The target was a DUF4890 domain-containing protein from Bacteroidales, possibly just one domain of it.

Target sequence: MKTKIGILLVTICFSTVAFAQKPKERKEFSPEQMALKQAEMLKTRLQLNETQKKKVYELNLKYNKENKMLMEQMQELRKKMQELNQNKETELKGMLTPEQNAAYDMWKQDRKREMKKNFKTEKRPGTAQPRK

Starting minibinder sequence: SKVKKITEELEDEMEEELVNAPDPGFFAGFTKPVMAQRALYRILENPDLSPEEIQEIQDEFMEMFQRALRTLEEFSQ

All structures and outcomes here were computed, with none measured in an assay.

## Candidate 1

Carrying E15D and R70P, the binder was predicted to attach far less firmly. Its Glu15 had rested against target Lys116 and Phe119 and formed a salt bridge with Lys120, while its Arg70 had paired with target Glu122. The candidate could not be placed reliably. Aspartate's shorter reach or proline's disruption of helix 3 could have been responsible. The starting design remained the current lead.

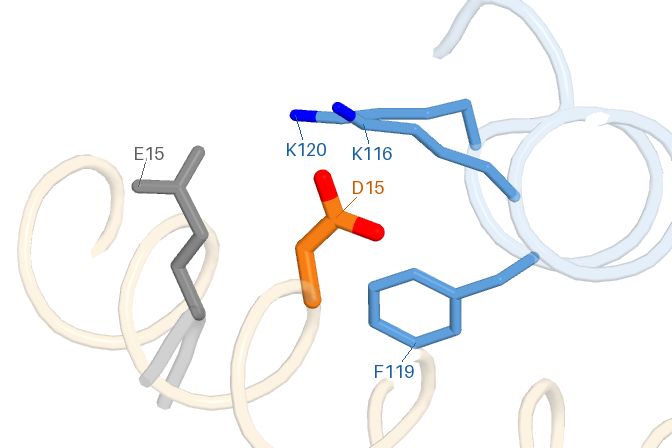
E15D is shown with the old side chain in gray, the new one in orange, and target Lys116, Phe119 and Lys120 in blue. The close-ups each come from a single predicted structure, whose polar contacts are dashed; the text counts only contacts that most of the models share.

## Candidate 2

E17H with L18F appeared to leave predicted affinity lower. Binder His17 lost the salt bridge that glutamate had made with target Arg78, while Phe18 kept leucine's contacts with target Met115 and Phe119. The binder also moved. The missing charge pair was a plausible cause, though the bulkier ring may have contributed. Neither mutation was kept.

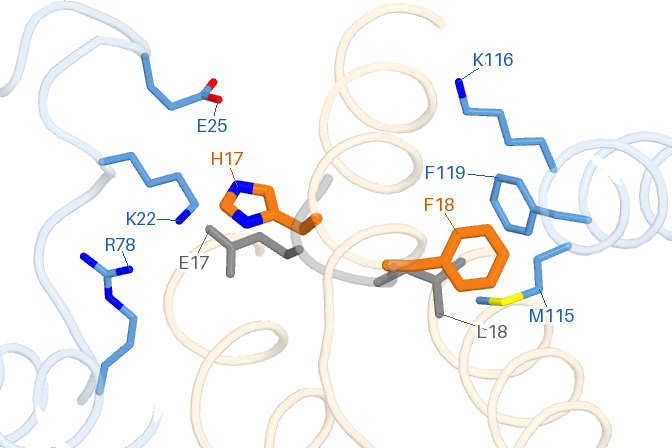
L18F and E17H are shown with target residues including Arg78, Met115 and Phe119.

## Candidate 3

Within the binder, F30L and M64A increased predicted affinity. Leu30, in helix 2, retained phenylalanine's contacts with target Met74 and Leu77 and added Arg78 and Met81, suggesting that it fitted this largely nonpolar patch better. Binder position 64 only grazed target Phe119 before and after. Both mutations entered the current lead.

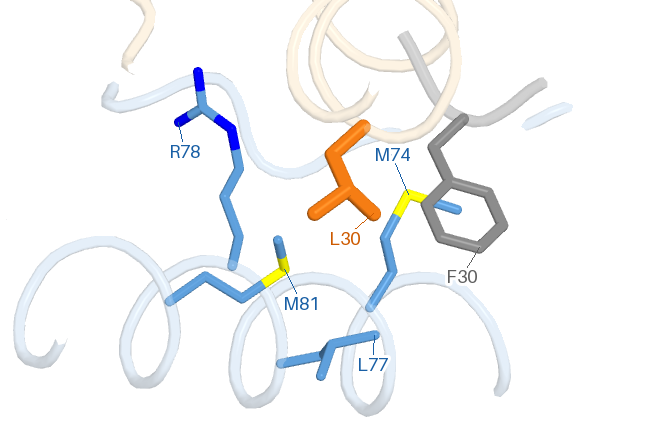
F30L is shown with target Met74, Leu77, Arg78 and Met81.

## Candidate 4

With E45D, P51D and T71I, the binder was expected to attach more firmly. Its residue 45 switched salt-bridge partners from target Arg26 to Lys37, and its new Asp51 paired with target Arg45. Binder Ile71 gave up threonine's hydrogen bond to target Asn118 but extended its contacts from Met115 and Asn118 to Phe119 and Glu122. Charge pairing and nonpolar contact could both have helped, and all three mutations were carried forward.

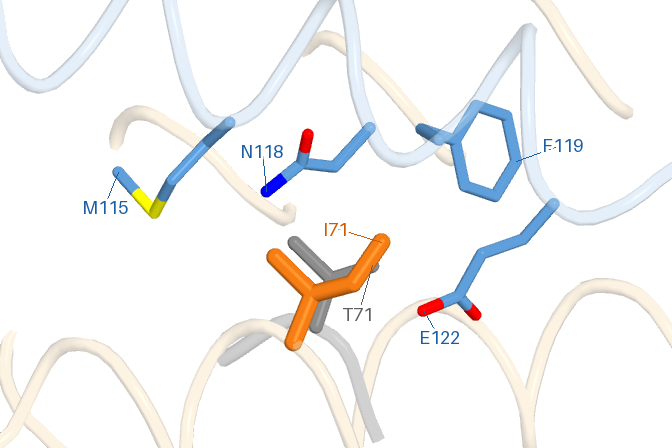
T71I is shown with target Met115, Asn118, Phe119 and Glu122.

## Candidate 5

K4E with L30F left modelled affinity far lower than the current lead's, and both were dropped. Binder Lys4 had made no lasting target contact, whereas Leu30 had nestled against target Met74, Arg78 and Met81. No dependable binding arrangement emerged. The result fitted a preference for leucine, but phenylalanine had been tolerated in the starting design, so the charge reversal may also have mattered.

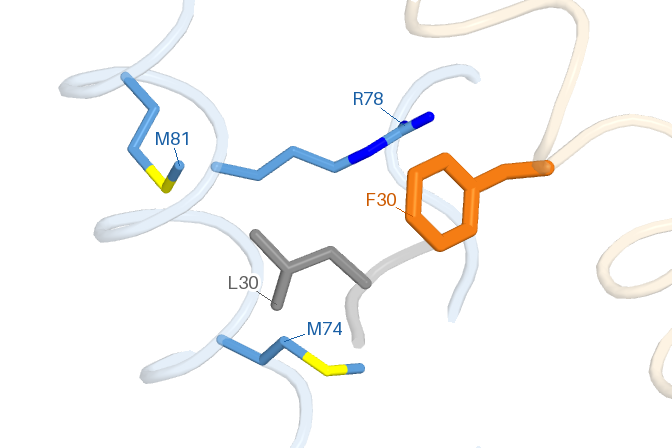
L30F is overlaid on the earlier design's pose, beside target Met74, Arg78 and Met81.

## Candidate 6

The I54W and I71R changes sharply decreased predicted affinity and were discarded. Binder Ile54 had only brushed target Ile7, Met41 and Arg45, while Ile71 had sat against target Met115, Asn118, Phe119 and Glu122. The model found no convincing placement. Tryptophan may have crowded the helix, or arginine may have suited the partly nonpolar site poorly.

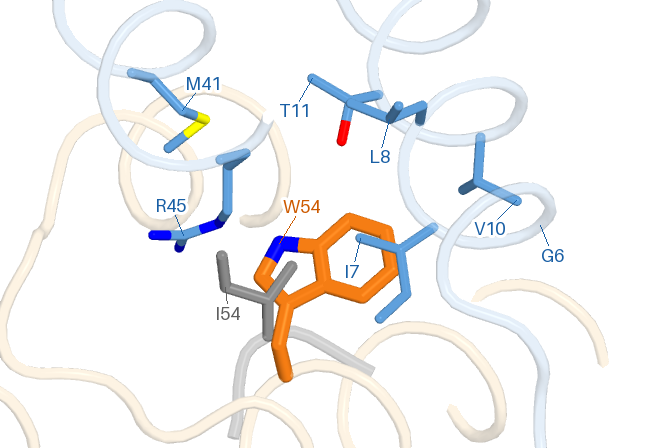
I54W is overlaid on the earlier design's pose, with target residues including Ile7, Met41 and Arg45.

## Candidate 7

Carrying F26Y and L40Q, the binder was predicted to hold the target more firmly. Its Tyr26 preserved the ring's contacts with target Arg78, Met81 and Gln82 and added a hydrogen bond to Gln82, a plausible source of the gain. Binder position 40 went from contacting target Ser15 to skimming Met34 and Gln38 as the binder repositioned. This candidate became the current lead.

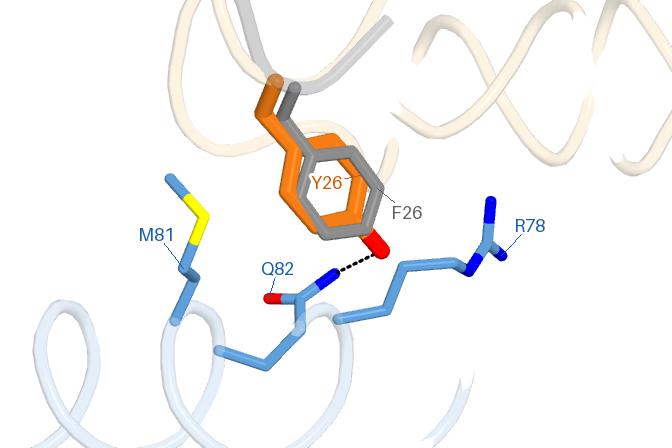
F26Y is shown with target Arg78, Met81 and Gln82.

## Candidate 8

E8D with K32L seemed to leave predicted affinity far lower, so the lead stood. Neither binder position touched the target consistently, before or after. The salt bridge between binder Asp45 and target Lys37 disappeared, but the contacts did not explain so large a fall.

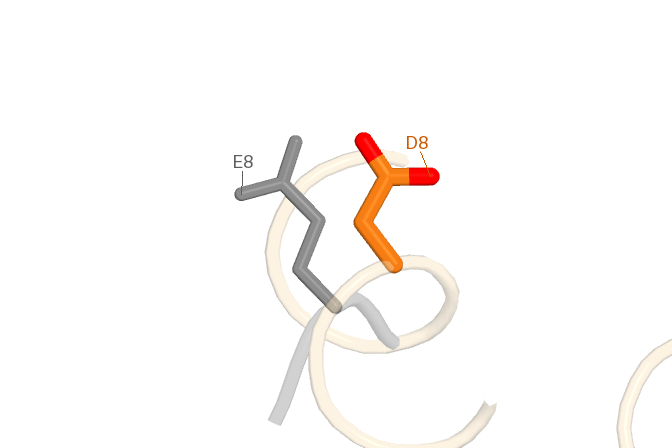
E8D is shown with no target residue near enough to draw.

## Candidate 9

Within the binder, Q37W and I71Y greatly decreased computed affinity and were not retained. Trp37 kept glutamine's contact with target Met71 and added Met34 and Asn67. Binder Tyr71 gained a hydrogen bond to target Glu122 but lost Met115. Elsewhere, binder Val19 lost target Lys112 and Met115, and Leu30 lost Met74. The large rings may have displaced neighboring contacts.

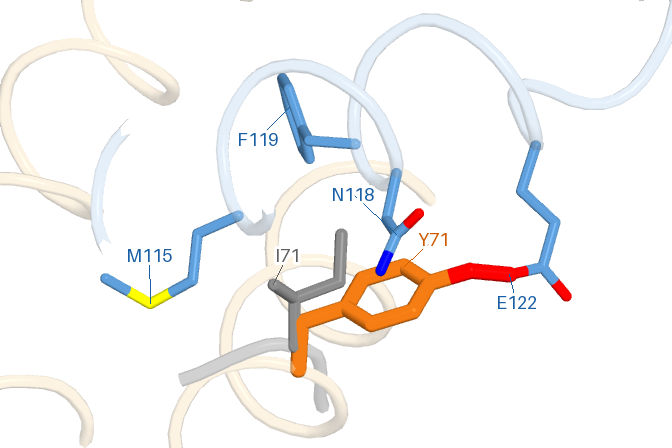
I71Y is shown with target Met115, Asn118, Phe119 and Glu122.

## Candidate 10

With L18E and L30M, the binder was expected to attach far less firmly, and the lead was unchanged. Its Leu18 had lain against target Met115 and Phe119, and its Leu30 against Met74, Leu77 and Arg78. The candidate's position was uncertain. Putting a charge against the nonpolar Met115 and Phe119 was probably costly, although methionine's effect could not be separated.

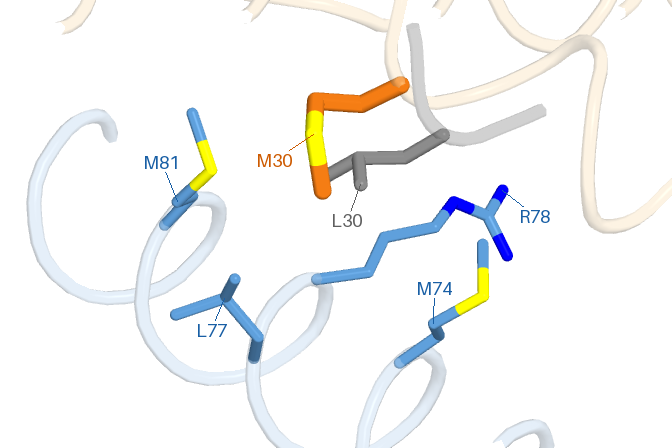
L30M is shown with target Met74, Leu77, Arg78 and Met81.

## Candidate 11

V34L, E60A and E63I left predicted affinity much lower and were set aside. Binder Leu34 added target Met71 and Gln75 to valine's contact with Arg78. Binder positions 60 and 63 lost their faint contacts around target Lys123, and Leu49 lost a backbone hydrogen bond to target Arg45. Removing acids near a basic stretch may have hurt, or leucine may have been too large.

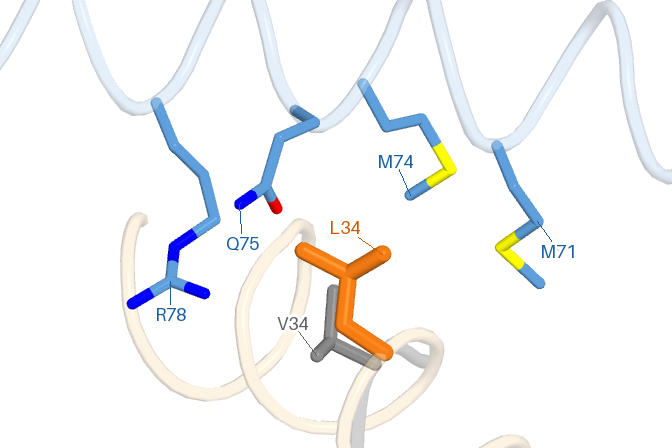
V34L is shown with target Met71, Met74, Gln75 and Arg78.

## Candidate 12

The E15H and E63D changes decreased modelled affinity, and neither was adopted. Binder His15 still met target Lys116 and Phe119 but lacked the salt bridge to Lys120. Binder Asp63 no longer skimmed target Glu122, Lys123 and Arg124, and Asp45 lost target Lys37. Glutamate's length and charge may have mattered at both mutated sites.

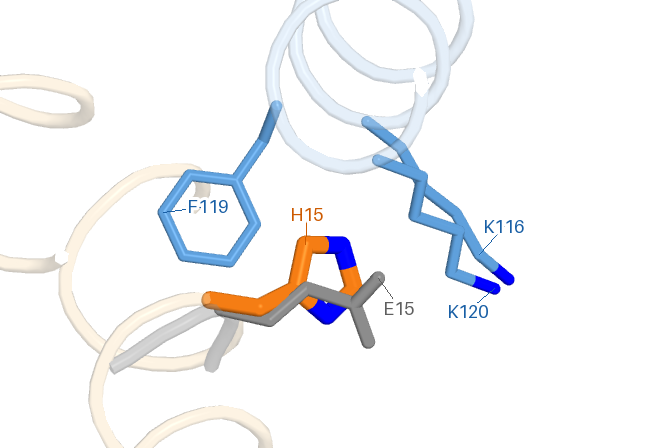
E15H is shown with target Lys116, Phe119 and Lys120.

## Candidate 13

Carrying E16Q and L49F, the binder was predicted to attach far more weakly, so both were dropped. Its residue 16 lost a slight contact with target Gln21, and loop residue 49 lost its backbone hydrogen bond to target Arg45. The binder moved, and its Met14 and Glu15 left target Phe119. That rearrangement may have outweighed the new polar contacts formed elsewhere.

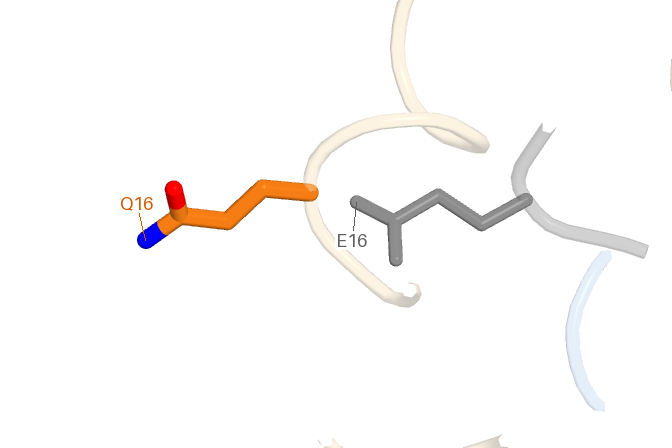
E16Q is shown with the old binder overlaid on the new pose and no target residue close enough to draw.

## Candidate 14

E13N with E60K appeared to leave predicted affinity below that of the current lead, which stayed. Binder Asn13 lost glutamate's salt bridge with target Arg26, and Lys60 lost a marginal contact with target Lys123. The binder settled differently, also separating its Glu11 from Lys123. Both mutations made it less negative, which likely suited these basic loops poorly.

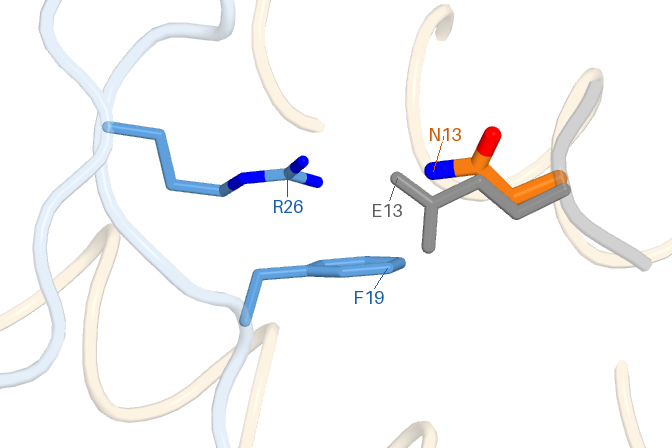
E13N is shown with target Phe19 and Arg26.

## Candidate 15

Within the binder, L30I and I43L decreased predicted affinity and were discarded. Ile30 kept target Met74 and Arg78 but lost Leu77, while binder position 43 lost a glancing contact with target Met41. As the binder moved, its Tyr26 parted from target Gln82. Isoleucine branches nearer the backbone than leucine, which may have spoiled the fit.

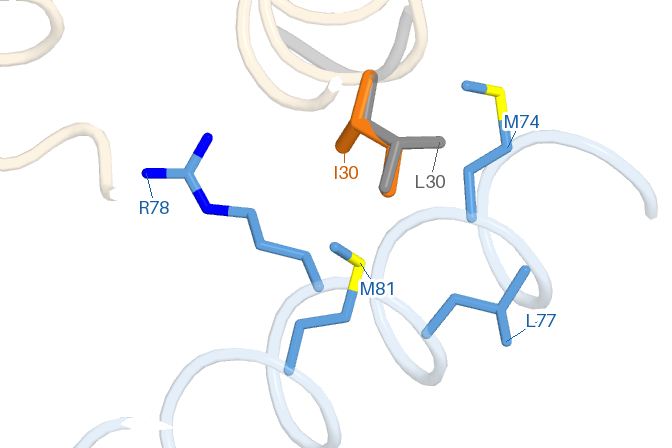
L30I is shown with target Met74, Leu77, Arg78 and Met81.

## Candidate 16

With Y26F and Y41H, the binder was expected to attach less firmly, and the lead held. Its Phe26 still lay against target Arg78, Met81 and Gln82, but without the hydrogen bond. Binder His41 kept target Met34 and lost Glu28 and Phe29, and the binder shifted. This agreed with a useful hydroxyl at position 26, though the smaller ring at 41 could also account for it.

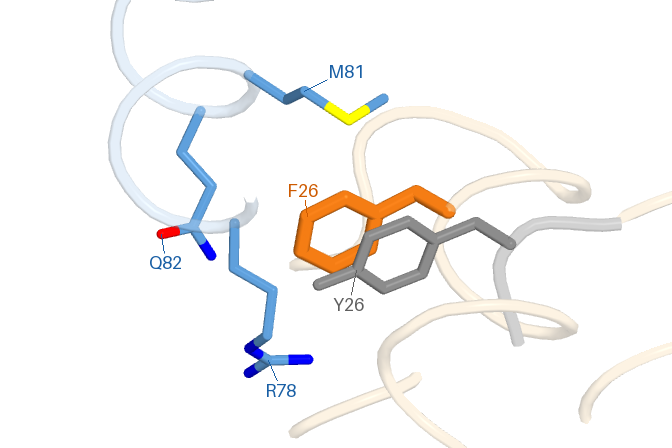
Y26F is shown with target Arg78, Met81 and Gln82.

## Candidate 17

G29N, V34L and E63I left computed affinity far lower, and none was kept. Binder Asn29 brushed target Met74, where glycine had made no consistent contact. Binder Leu34 traded target Arg78 for a faint touch on Met71, and Ile63 lost glutamate's weak contacts. The binder moved, and its Tyr26 left target Gln82. Sharing V34L and E63I with candidate 11 cast suspicion on that pair without isolating either.

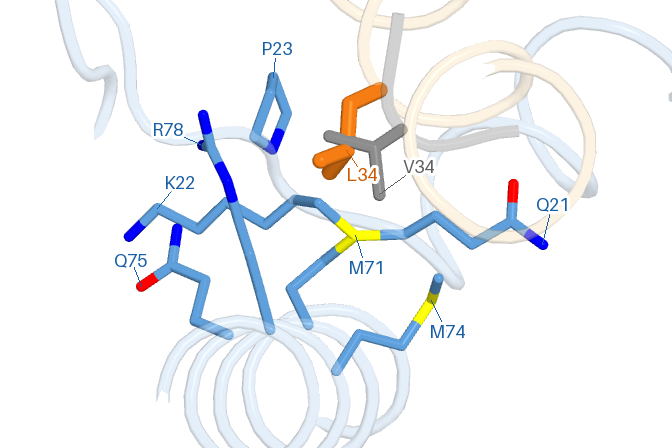
V34L is shown with target residues including Met71, Met74, Gln75 and Arg78.

## Candidate 18

The E15W and A68Y changes decreased predicted affinity and were not adopted. Binder Trp15 added target Met115 to its contacts but gave up the Lys120 salt bridge, which binder Asp12 took over. Binder Tyr68 met target Phe119, as alanine had. Meanwhile binder Met14 and Leu18 lost Phe119, and Leu18 lost Met115, suggesting that the new rings had crowded them out.

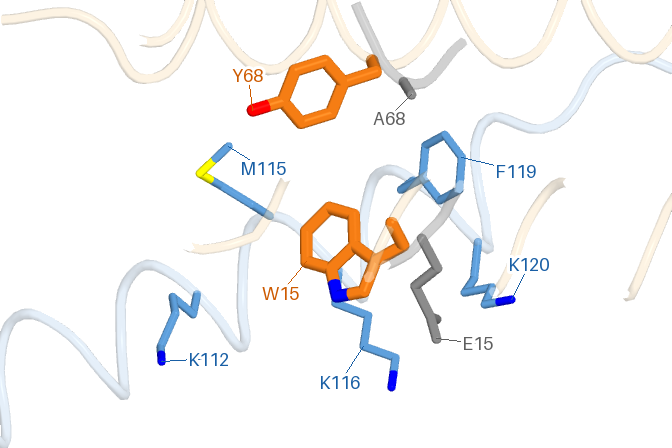
E15W and A68Y are shown with target Lys112, Met115, Lys116, Phe119 and Lys120.

## The final design

Candidate 7 was the best overall, combining F26Y, F30L, L40Q, E45D, P51D, M64A and T71I. Its interface was modelled with confidence, and it was predicted to bind far better than the starting design.

Final sequence: SKVKKITEELEDEMEEELVNAPDPGYFAGLTKPVMAQRAQYRILDNPDLSDEEIQEIQDEFMEAFQRALRILEEFSQ

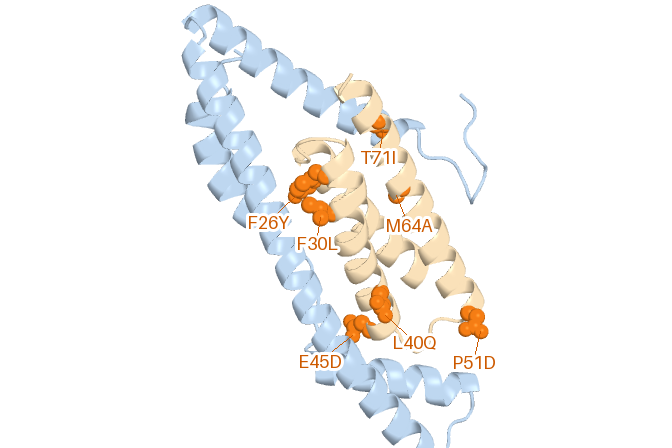
The final complex is shown with the target in pale blue, the binder in pale orange, and side chains that differ from the start as orange spheres.

## What the predictions favored

Mutations were always tested in groups, so the preference at each position is an inference. Around target Met115 and Phe119, the predictions favored modest nonpolar side chains on the binder: Met14, Leu18, Val19, Ala68 and Ile71. Along the target helix from Met74 to Gln82, they favored leucine at binder position 30, valine at 34 and a hydrogen-bonding tyrosine at 26. Binder Tyr41 and Leu44 covered the region around target Met34.

The target's basic residues called for acidic partners. Binder Glu11, Glu13, Glu15 and Glu17 paired with target Lys123, Arg26, Lys120 and Arg78, respectively, and binder Asp45 and Asp51 paired with target Lys37 and Arg45.

The predictions argued against removing those acids or binder Glu60 and Glu63, crowding target Phe119 with new aromatic rings, placing charges at binder positions 18 or 71, and putting proline within helix 3. Even close substitutes for binder Leu30 appeared only in candidates predicted to bind more weakly, and positions with no direct target contact were not always safe to change.